# Mutational analysis of a minibinder against protein piccolo

The starting design is an 84-residue helical minibinder, modelled with its first helix lying against a lysine-rich face of protein piccolo. Structures and effects on binding alike come from prediction, so they are plausible estimates and not measurements.

Target sequence: MGEIKIALKKEIKTEGDQLVLEILQCRNITYKFKSPDHLPDLYVKLYVVNIATQKRIIKKKTRVCRHDREPSFNETFRFCMNPAGHSLQLFLVSNAGKFVKKTLIGEAYVWLDKVDLRKRVVSWHKLLASTAQIHS

Starting binder sequence: NMMIMMMLMMLYRMLRMYNALEDDSESFLEDVLEDEKENPGASGKKKRMWKRMKKMFRRKIAYYQMKIEIIQMMMQYLKNLLNQ

Backbone model:
């Protein structure tokens, strides 16, 4: 359903480790909107999940990028946590208006143990088709 | 063994429903706040409707929280009975 560009690193601070996540941009969004020239309002909802418990320990979202099929968010999130044993869940969401159920465009998953967080790593991740339907 | 597997599947289903409701409730509350900023002095009828919707979300979320807790207690009881 498209791709999402993020950056990840770990910063070591005196009070503990800090995970730094940047939600940069999306491209090639292939979701079928109401019409071919519809310009959606998009945002990213993100969760940090403890793999062992499957608990969503952190929940955040970006600002809404209005009327743009290739949004650039460029938002930075900082979490006081040890990234080991955790995953990142990213959901691209369409906001069609107030009191309208949100549309889940696509999902991406990042296993933080598989990323070398000693340096800032910038990468594109595929947005997979969502099985969750807002209409039903 | 089979029963524990069925309870685990039910637990994950309830967690999915809970997470979806929590997300919907948060989105609704944000829309209410945005509407209040854009339309100061909203009518009492509109505010009463929002209050009812907030209450409906709270009730549904509490229902699934309770179901999750009950399933977790039942699984623990069964494990204790099997001398786990």
């Amino acid at each position: 359903m498209g791709e999402i560009k993020i950056a990840l690193k770990k910063e070591i601070k005196t009070e503990g480790d800090q995970l730094v996540l940047e939600i940069l941009q999306c491209r090639n969004i292939t979701y079928k909107f109401k019409s071919p020239d519809h310009l959606p309002d998009l945002y990213v909802k993100l969760y940090v999940v403890n793999i062992a418990t499957q608990k969503r320990i952190i929940k955040k979202k970006t600002r809404v990028c209005r009327h743009d099929r290739e949004p650039s968010f460029n938002e930075t999130f900082r979490f006081c946590m040890n990234p080991a044993g955790h995953s990142l869940q990213l959901f691209l969401v369409s906001n069609a208006g107030k009191f309208v159920k949100k549309t889940l465009i696509g999902e991406a998953y990042v296993w933080l143990d598989k990323v070398d967080l000693r340096k800032r790593v910038v990468s594109w991740h595929k947005l997979l088709a969502s099985t969750a339907q807002i209409h039903s | 063994n089979m029963m524990i597997m069925m309870m685990l599947m039910m637990l994950y289903r309830m967690l999915r429903m809970y997470n979806a409701l929590e997300d919907d409730s948060e989105s609704f509350l944000e829309d209410v706040l945005e509407d209040e900023k854009e339309n100061p002095g909203a009518s009492g009828k509109k505010k009463r409707m929002w209050k009812r919707m907030k209450k409906m979300f709270r009730r549904k979320i509490a229902y699934y929280q309770m179901k999750i807790e009950i399933i977790q207690m039942m699984m623990q009881y069964l494990k204790n009975l099997l001398n786990q």

Binder residues Asp23, Asp24, Glu26 and Glu30 form salt bridges with target lysines. Asp31, Asp35 and Glu38 engage the target loop spanning Lys98 to Lys102, whose Phe99 also touches the binder's Phe28, Val32 and Trp50. Each trial is compared with the working design, the best found up to that point.

## Trial 1: D23Q/E26F/S27L

D23Q/E26F/S27L is predicted to be deleterious. In the binder, Asp23 and Glu26 pair with target Lys45, Glu26 also reaches Lys59, and Ser27 hydrogen-bonds to Lys102. The variant cannot be placed reliably, plausibly because two complementary charges disappear, although no mutation is isolated.

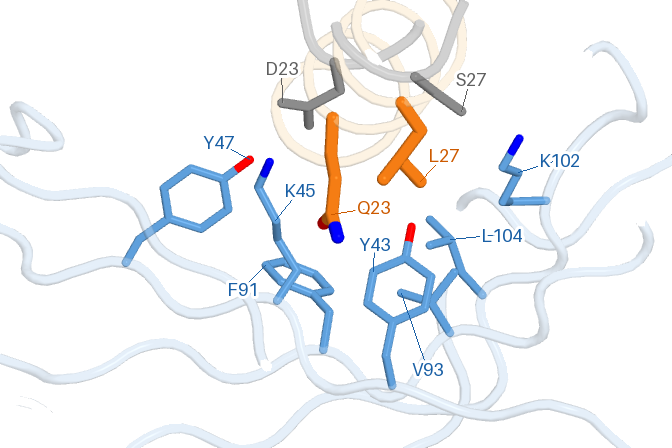
D23Q and S27L near target Lys45, Tyr47 and Lys102, with old side chains gray, new ones orange and target residues blue. Here and below, any dashes link polar atoms that lie close in one sampled model; the text goes by what most predictions agree on, which may be fewer bonds.

## Trial 2: N19F/F28V/E30F

N19F/F28V/E30F is expected to reduce affinity. The original side chains meet target Arg56, Phe99 and Lys61, respectively. The variant's binding mode is uncertain, but the loss of either an aromatic contact or the Lys61 salt bridge could contribute.

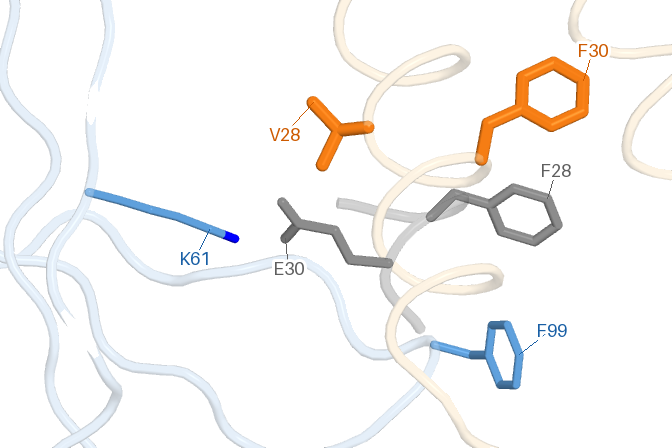
F28V and E30F overlaid on the earlier pose, with target Lys61 and Phe99.

## Trial 3: D31P

D31P is computed to be unfavorable. Binder Asp31 hydrogen-bonds to the backbone of target Phe99 and pairs with Lys102. Proline can do neither and tends to distort helices, which may explain why no dependable complex emerges.

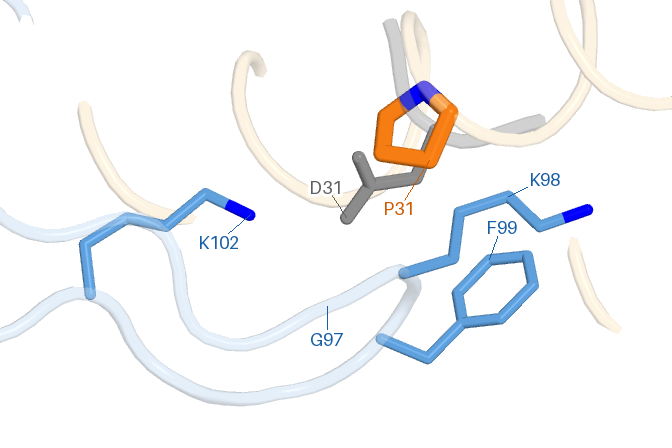
D31P overlaid on the earlier pose, with target Lys98, Phe99 and Lys102.

## Trial 4: E26L/E30I/E34F

The E26L/E30I/E34F variant is predicted to bind more weakly. Hydrophobic groups replace three glutamates that face target Lys45, Lys59, Lys61 and Lys98. Its placement is unresolved, and the lost charge complementarity is a likely cause.

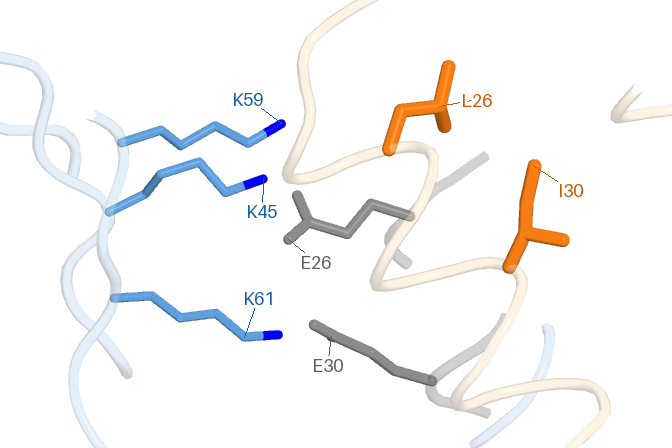
E26L and E30I overlaid on the earlier pose, with target Lys45, Lys59 and Lys61.

## Trial 5: S27T

S27T is predicted to be neutral and is not retained. Threonine preserves the hydroxyl that binder Ser27 offers target Lys102, but the model is too uncertain to show whether the hydrogen bond survives.

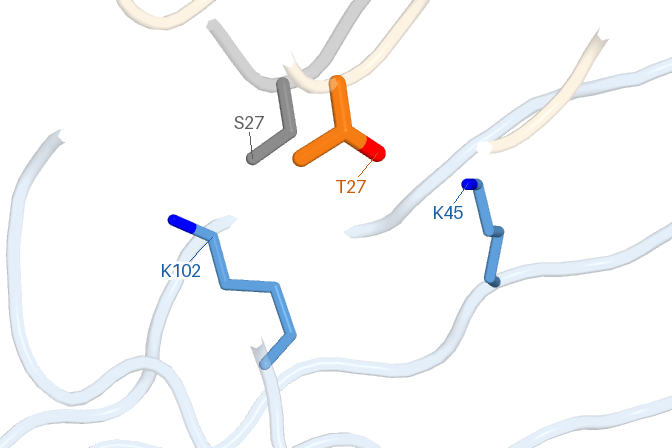
S27T with target Lys45 and Lys102.

## Trial 6: E38K

With E38K, predicted affinity is lower. Binder Glu38 forms a salt bridge with target Lys98, so the mutation presumably turns attraction into repulsion. No reliable arrangement is available to confirm this.

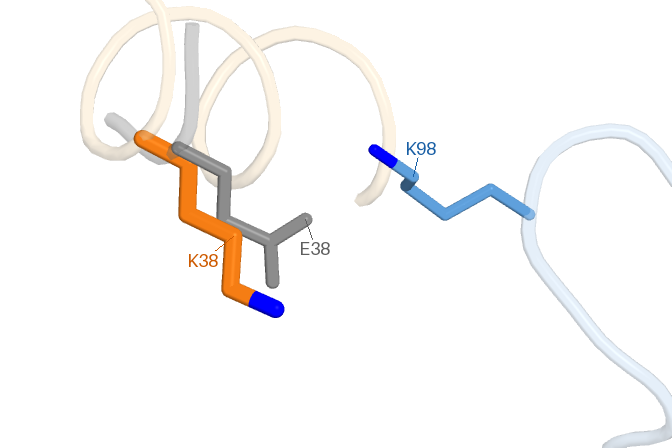
E38K overlaid on the earlier pose, with target Lys98.

## Trial 7: W50L

W50L leaves predicted affinity about the same. Leucine at this second-helix position still rests against target Phe99, suggesting that the large indole ring is dispensable. The starting sequence remains the working design.

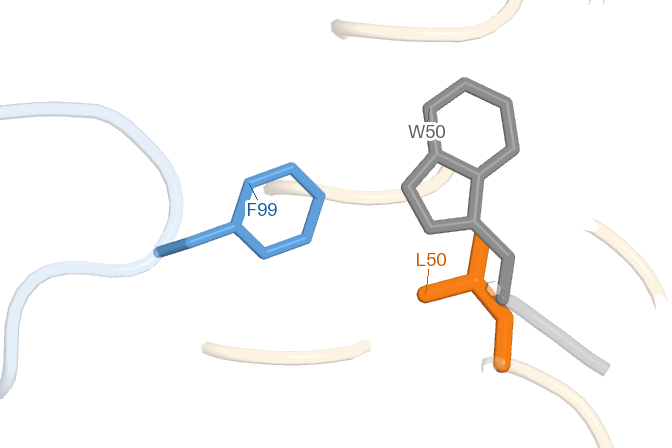
W50L with target Phe99.

## Trial 8: D23Y/V32A/E34I

D23Y/V32A/E34I is predicted to be beneficial and becomes the working design. Binder Tyr23 gives up the salt bridge to target Lys45 and the hydrogen bond to Tyr47, instead lying along Lys45 and bonding to Tyr43. Ala32 still touches target Phe99, whereas Ile34 has no persistent partner.

Elsewhere, binder Phe28 gains contact with target Val100 and Lys101, Met53 replaces Trp50 against Phe99, and Glu26 loses Lys45. The loop appears to seat differently, but this trial alone cannot assign credit.

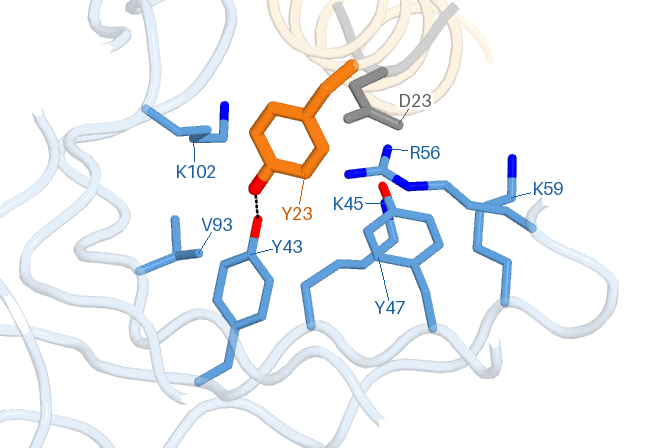
D23Y with target Tyr43, Lys45 and Tyr47.

## Trial 9: A32V

The reversion A32V is predicted to be strongly deleterious, and the complex becomes poorly defined. Binder Ala32 lies directly against target Phe99, where branched valine probably crowds the ring. This points to V32A as an important part of the preceding gain.

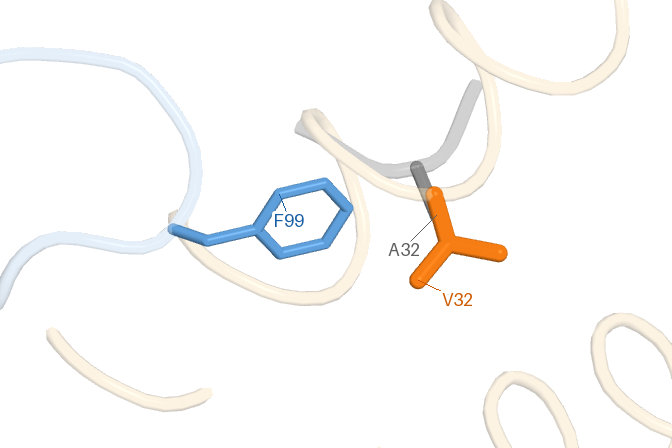
A32V with target Phe99.

## Trial 10: S25A

S25A is expected to enhance affinity and joins the working design. Neither residue touches the target consistently, so contacts do not explain the result. Alanine's greater helix propensity may steady the first helix.

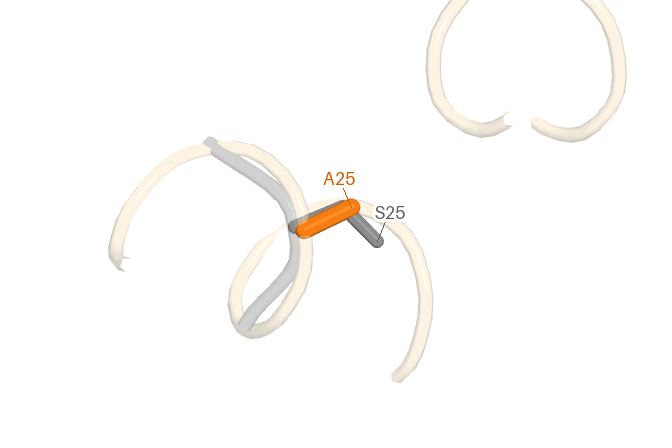
S25A, with no target residue close enough to be drawn.

## Trial 11: E30D

E30D is computed to be unfavorable. Both acids form the salt bridge with target Lys61, so the contacts offer no clear explanation. The shorter aspartate may reach less comfortably or support the helix less well.

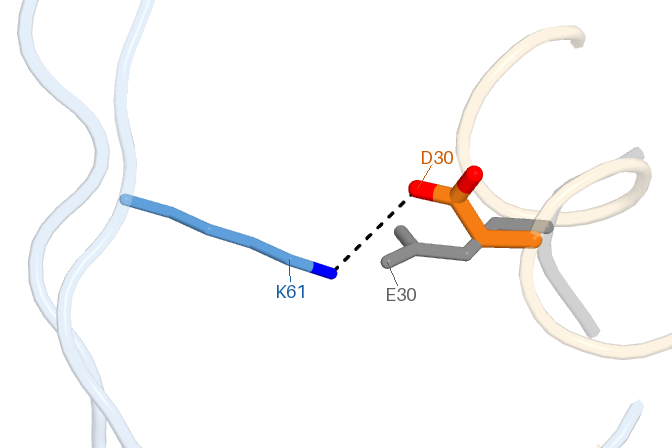
E30D with target Lys61.

## Trial 12: D31E

The D31E variant is predicted to bind far more weakly and has no trustworthy placement. Charge is conserved, but an extra methylene probably stops the carboxylate from fitting between the target's Phe99 backbone and Lys102. Together with D31P, this suggests a specific need for aspartate.

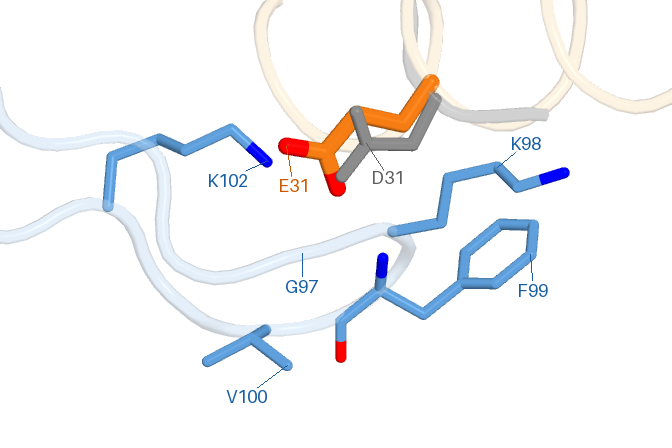
D31E overlaid on the earlier pose, with target Lys98, Phe99 and Lys102.

## Trial 13: D35E

D35E is predicted to be neutral and is not adopted. Glutamate keeps the salt bridge with target Lys98 and the contact with Phe99. Extra length is presumably easier to absorb when the charged partner is a flexible lysine and no backbone bond is involved.

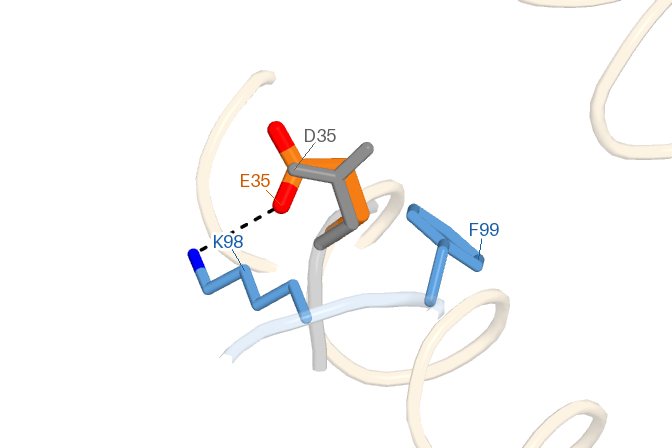
D35E with target Lys98 and Phe99.

## Trial 14: Y23D

With Y23D, predicted affinity is much higher, and this reversion enters the working design. The binder trades its hydrogen bond to target Tyr43 for one to Tyr47 and forms salt bridges with Lys45 and Arg56. A carboxylate seems to suit this basic patch better than an aromatic ring, so the gain in trial 8 probably arose despite D23Y.

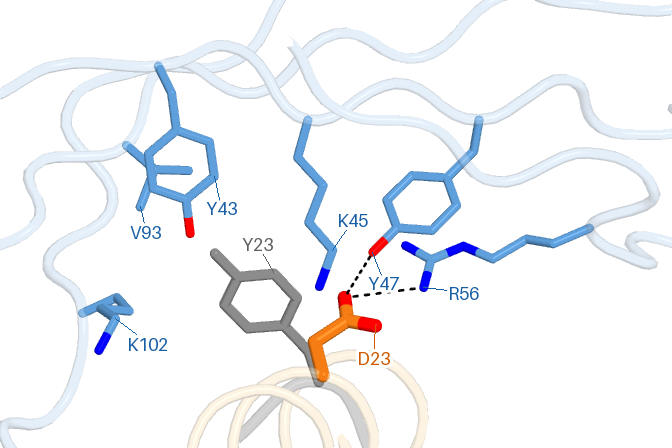
Y23D with target Tyr43, Lys45, Tyr47 and Arg56.

## Trial 15: E26S/D35Q/E38P

E26S/D35Q/E38P is expected to reduce affinity. Binder Ser26 only grazes target Lys59, Gln35 keeps a hydrogen bond to Lys98 in place of a salt bridge, and Pro38 loses hold of that lysine. Binder Asp23 also parts from target Lys45. The combined loss of ion pairs is the likely explanation.

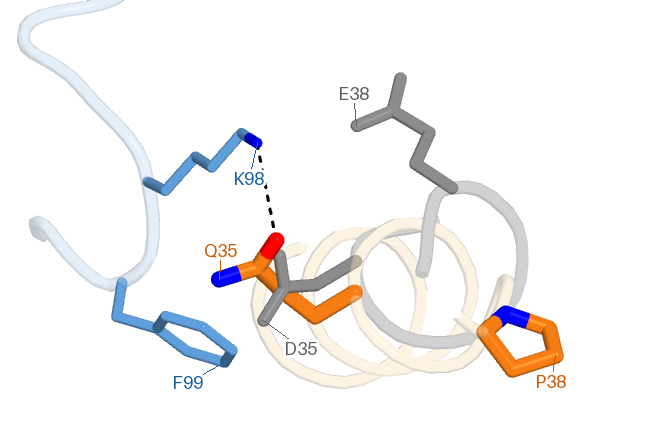
D35Q and E38P with target Lys98 and Phe99.

## Trial 16: E26K/D35H/E38K

E26K/D35H/E38K is computed to be highly unfavorable. The acids that pair with target Lys59 and Lys98 are removed, two of them by charge reversal. The complex cannot be modelled with confidence, consistent with repulsion from the basic surface.

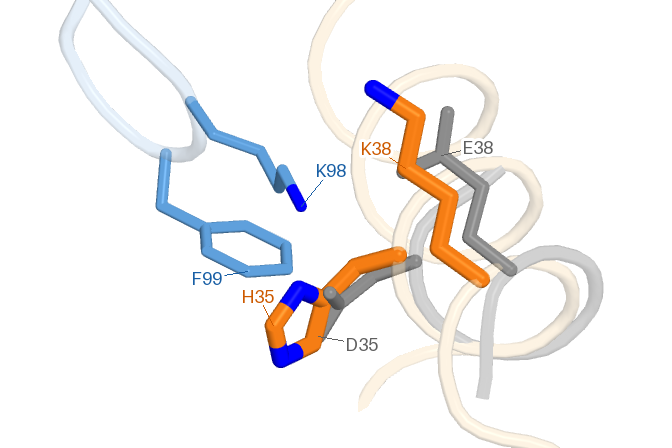
D35H and E38K overlaid on the earlier pose, with target Lys98 and Phe99.

## Trial 17: L15I/N19L/A20L

L15I/N19L/A20L is predicted to bind much more weakly. Binder Ile15 loses the contact with target Gln54, Leu19 stays against Arg56, and Leu20 newly reaches Phe91 and Leu104. In the second helix, binder Met75 meets target Gln54 and Lys79 bonds to the Ile51 backbone. These gains leave the large decline unexplained, though the added bulk may shift the helices unfavorably.

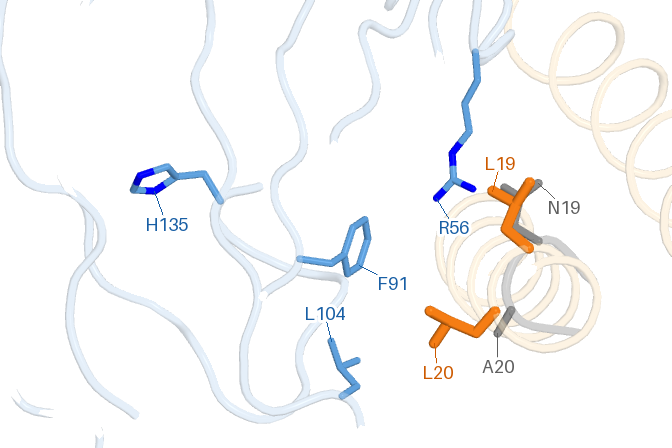
N19L and A20L with target Arg56, Phe91 and Leu104.

## Trial 18: R13W/N19T/Q72Y

R13W/N19T/Q72Y is expected to reduce affinity sharply. Binder Trp13 loses the contact with target Ile134, while Thr19 still meets Arg56. Tyr72 stays beside target Lys55 but lacks glutamine's hydrogen bond to the Gln54 backbone, and binder Leu15 also leaves Gln54. New contacts from binder Asp23 to target Lys59 and from Ser27 to Lys102 apparently do not compensate, and no single mutation can be blamed.

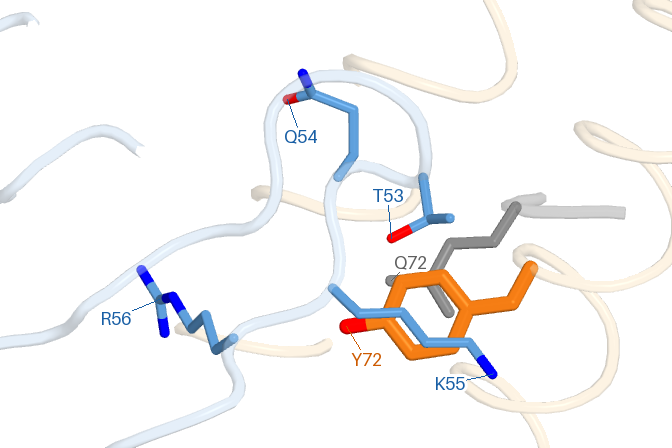
Q72Y with target Gln54, Lys55 and Arg56.

## The final design

The best design is that of trial 14, which differs from the start by S25A/V32A/E34I. It is predicted to bind far more tightly than the starting design, and its interface is modelled with confidence.

Final binder sequence: NMMIMMMLMMLYRMLRMYNALEDDAESFLEDALIDEKENPGASGKKKRMWKRMKKMFRRKIAYYQMKIEIIQMMMQYLKNLLNQ

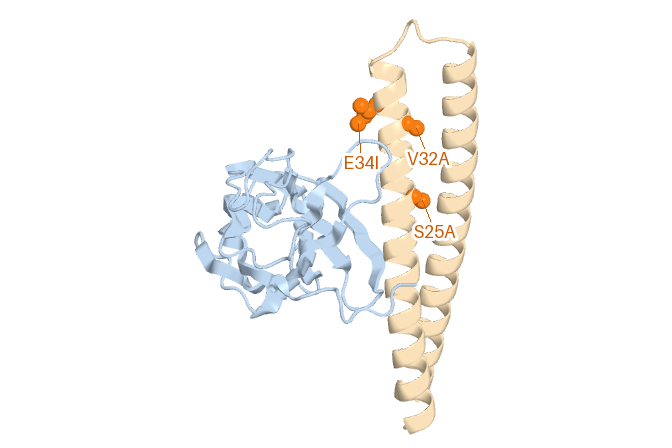
The final complex, with the target pale blue, the binder pale orange and side chains that differ from the start as orange spheres.

## What the target wants from a binder

The predictions favor an acidic helix face matched to the target's basic residues. Binder position 23 prefers aspartate, which engages target Lys45, Arg56 and Tyr47. Position 31 appears to need aspartate for the Phe99 backbone and Lys102, and position 30 prefers glutamate opposite Lys61. Acids at 24, 26, 35 and 38 pair with target Lys101, Lys59 and Lys98, and either acid serves at 35.

Around target Phe99, the models favor a small alanine at binder position 32, accompanied by Phe28 and Met53. Alanine is also preferred at 25, away from the target, while the contribution of Ile34 is never isolated. The final interface extends to binder Arg16, which meets target Glu107 and Tyr109, and to Gln72 and Lys79, which bond to the target backbone.

The predictions argue against charge reversal or wholesale hydrophobic replacement on the acidic face, proline or glutamate at 31, and valine at 32. The combined changes tried at positions 13 to 20 and 72 are also disfavored, even where they add contacts.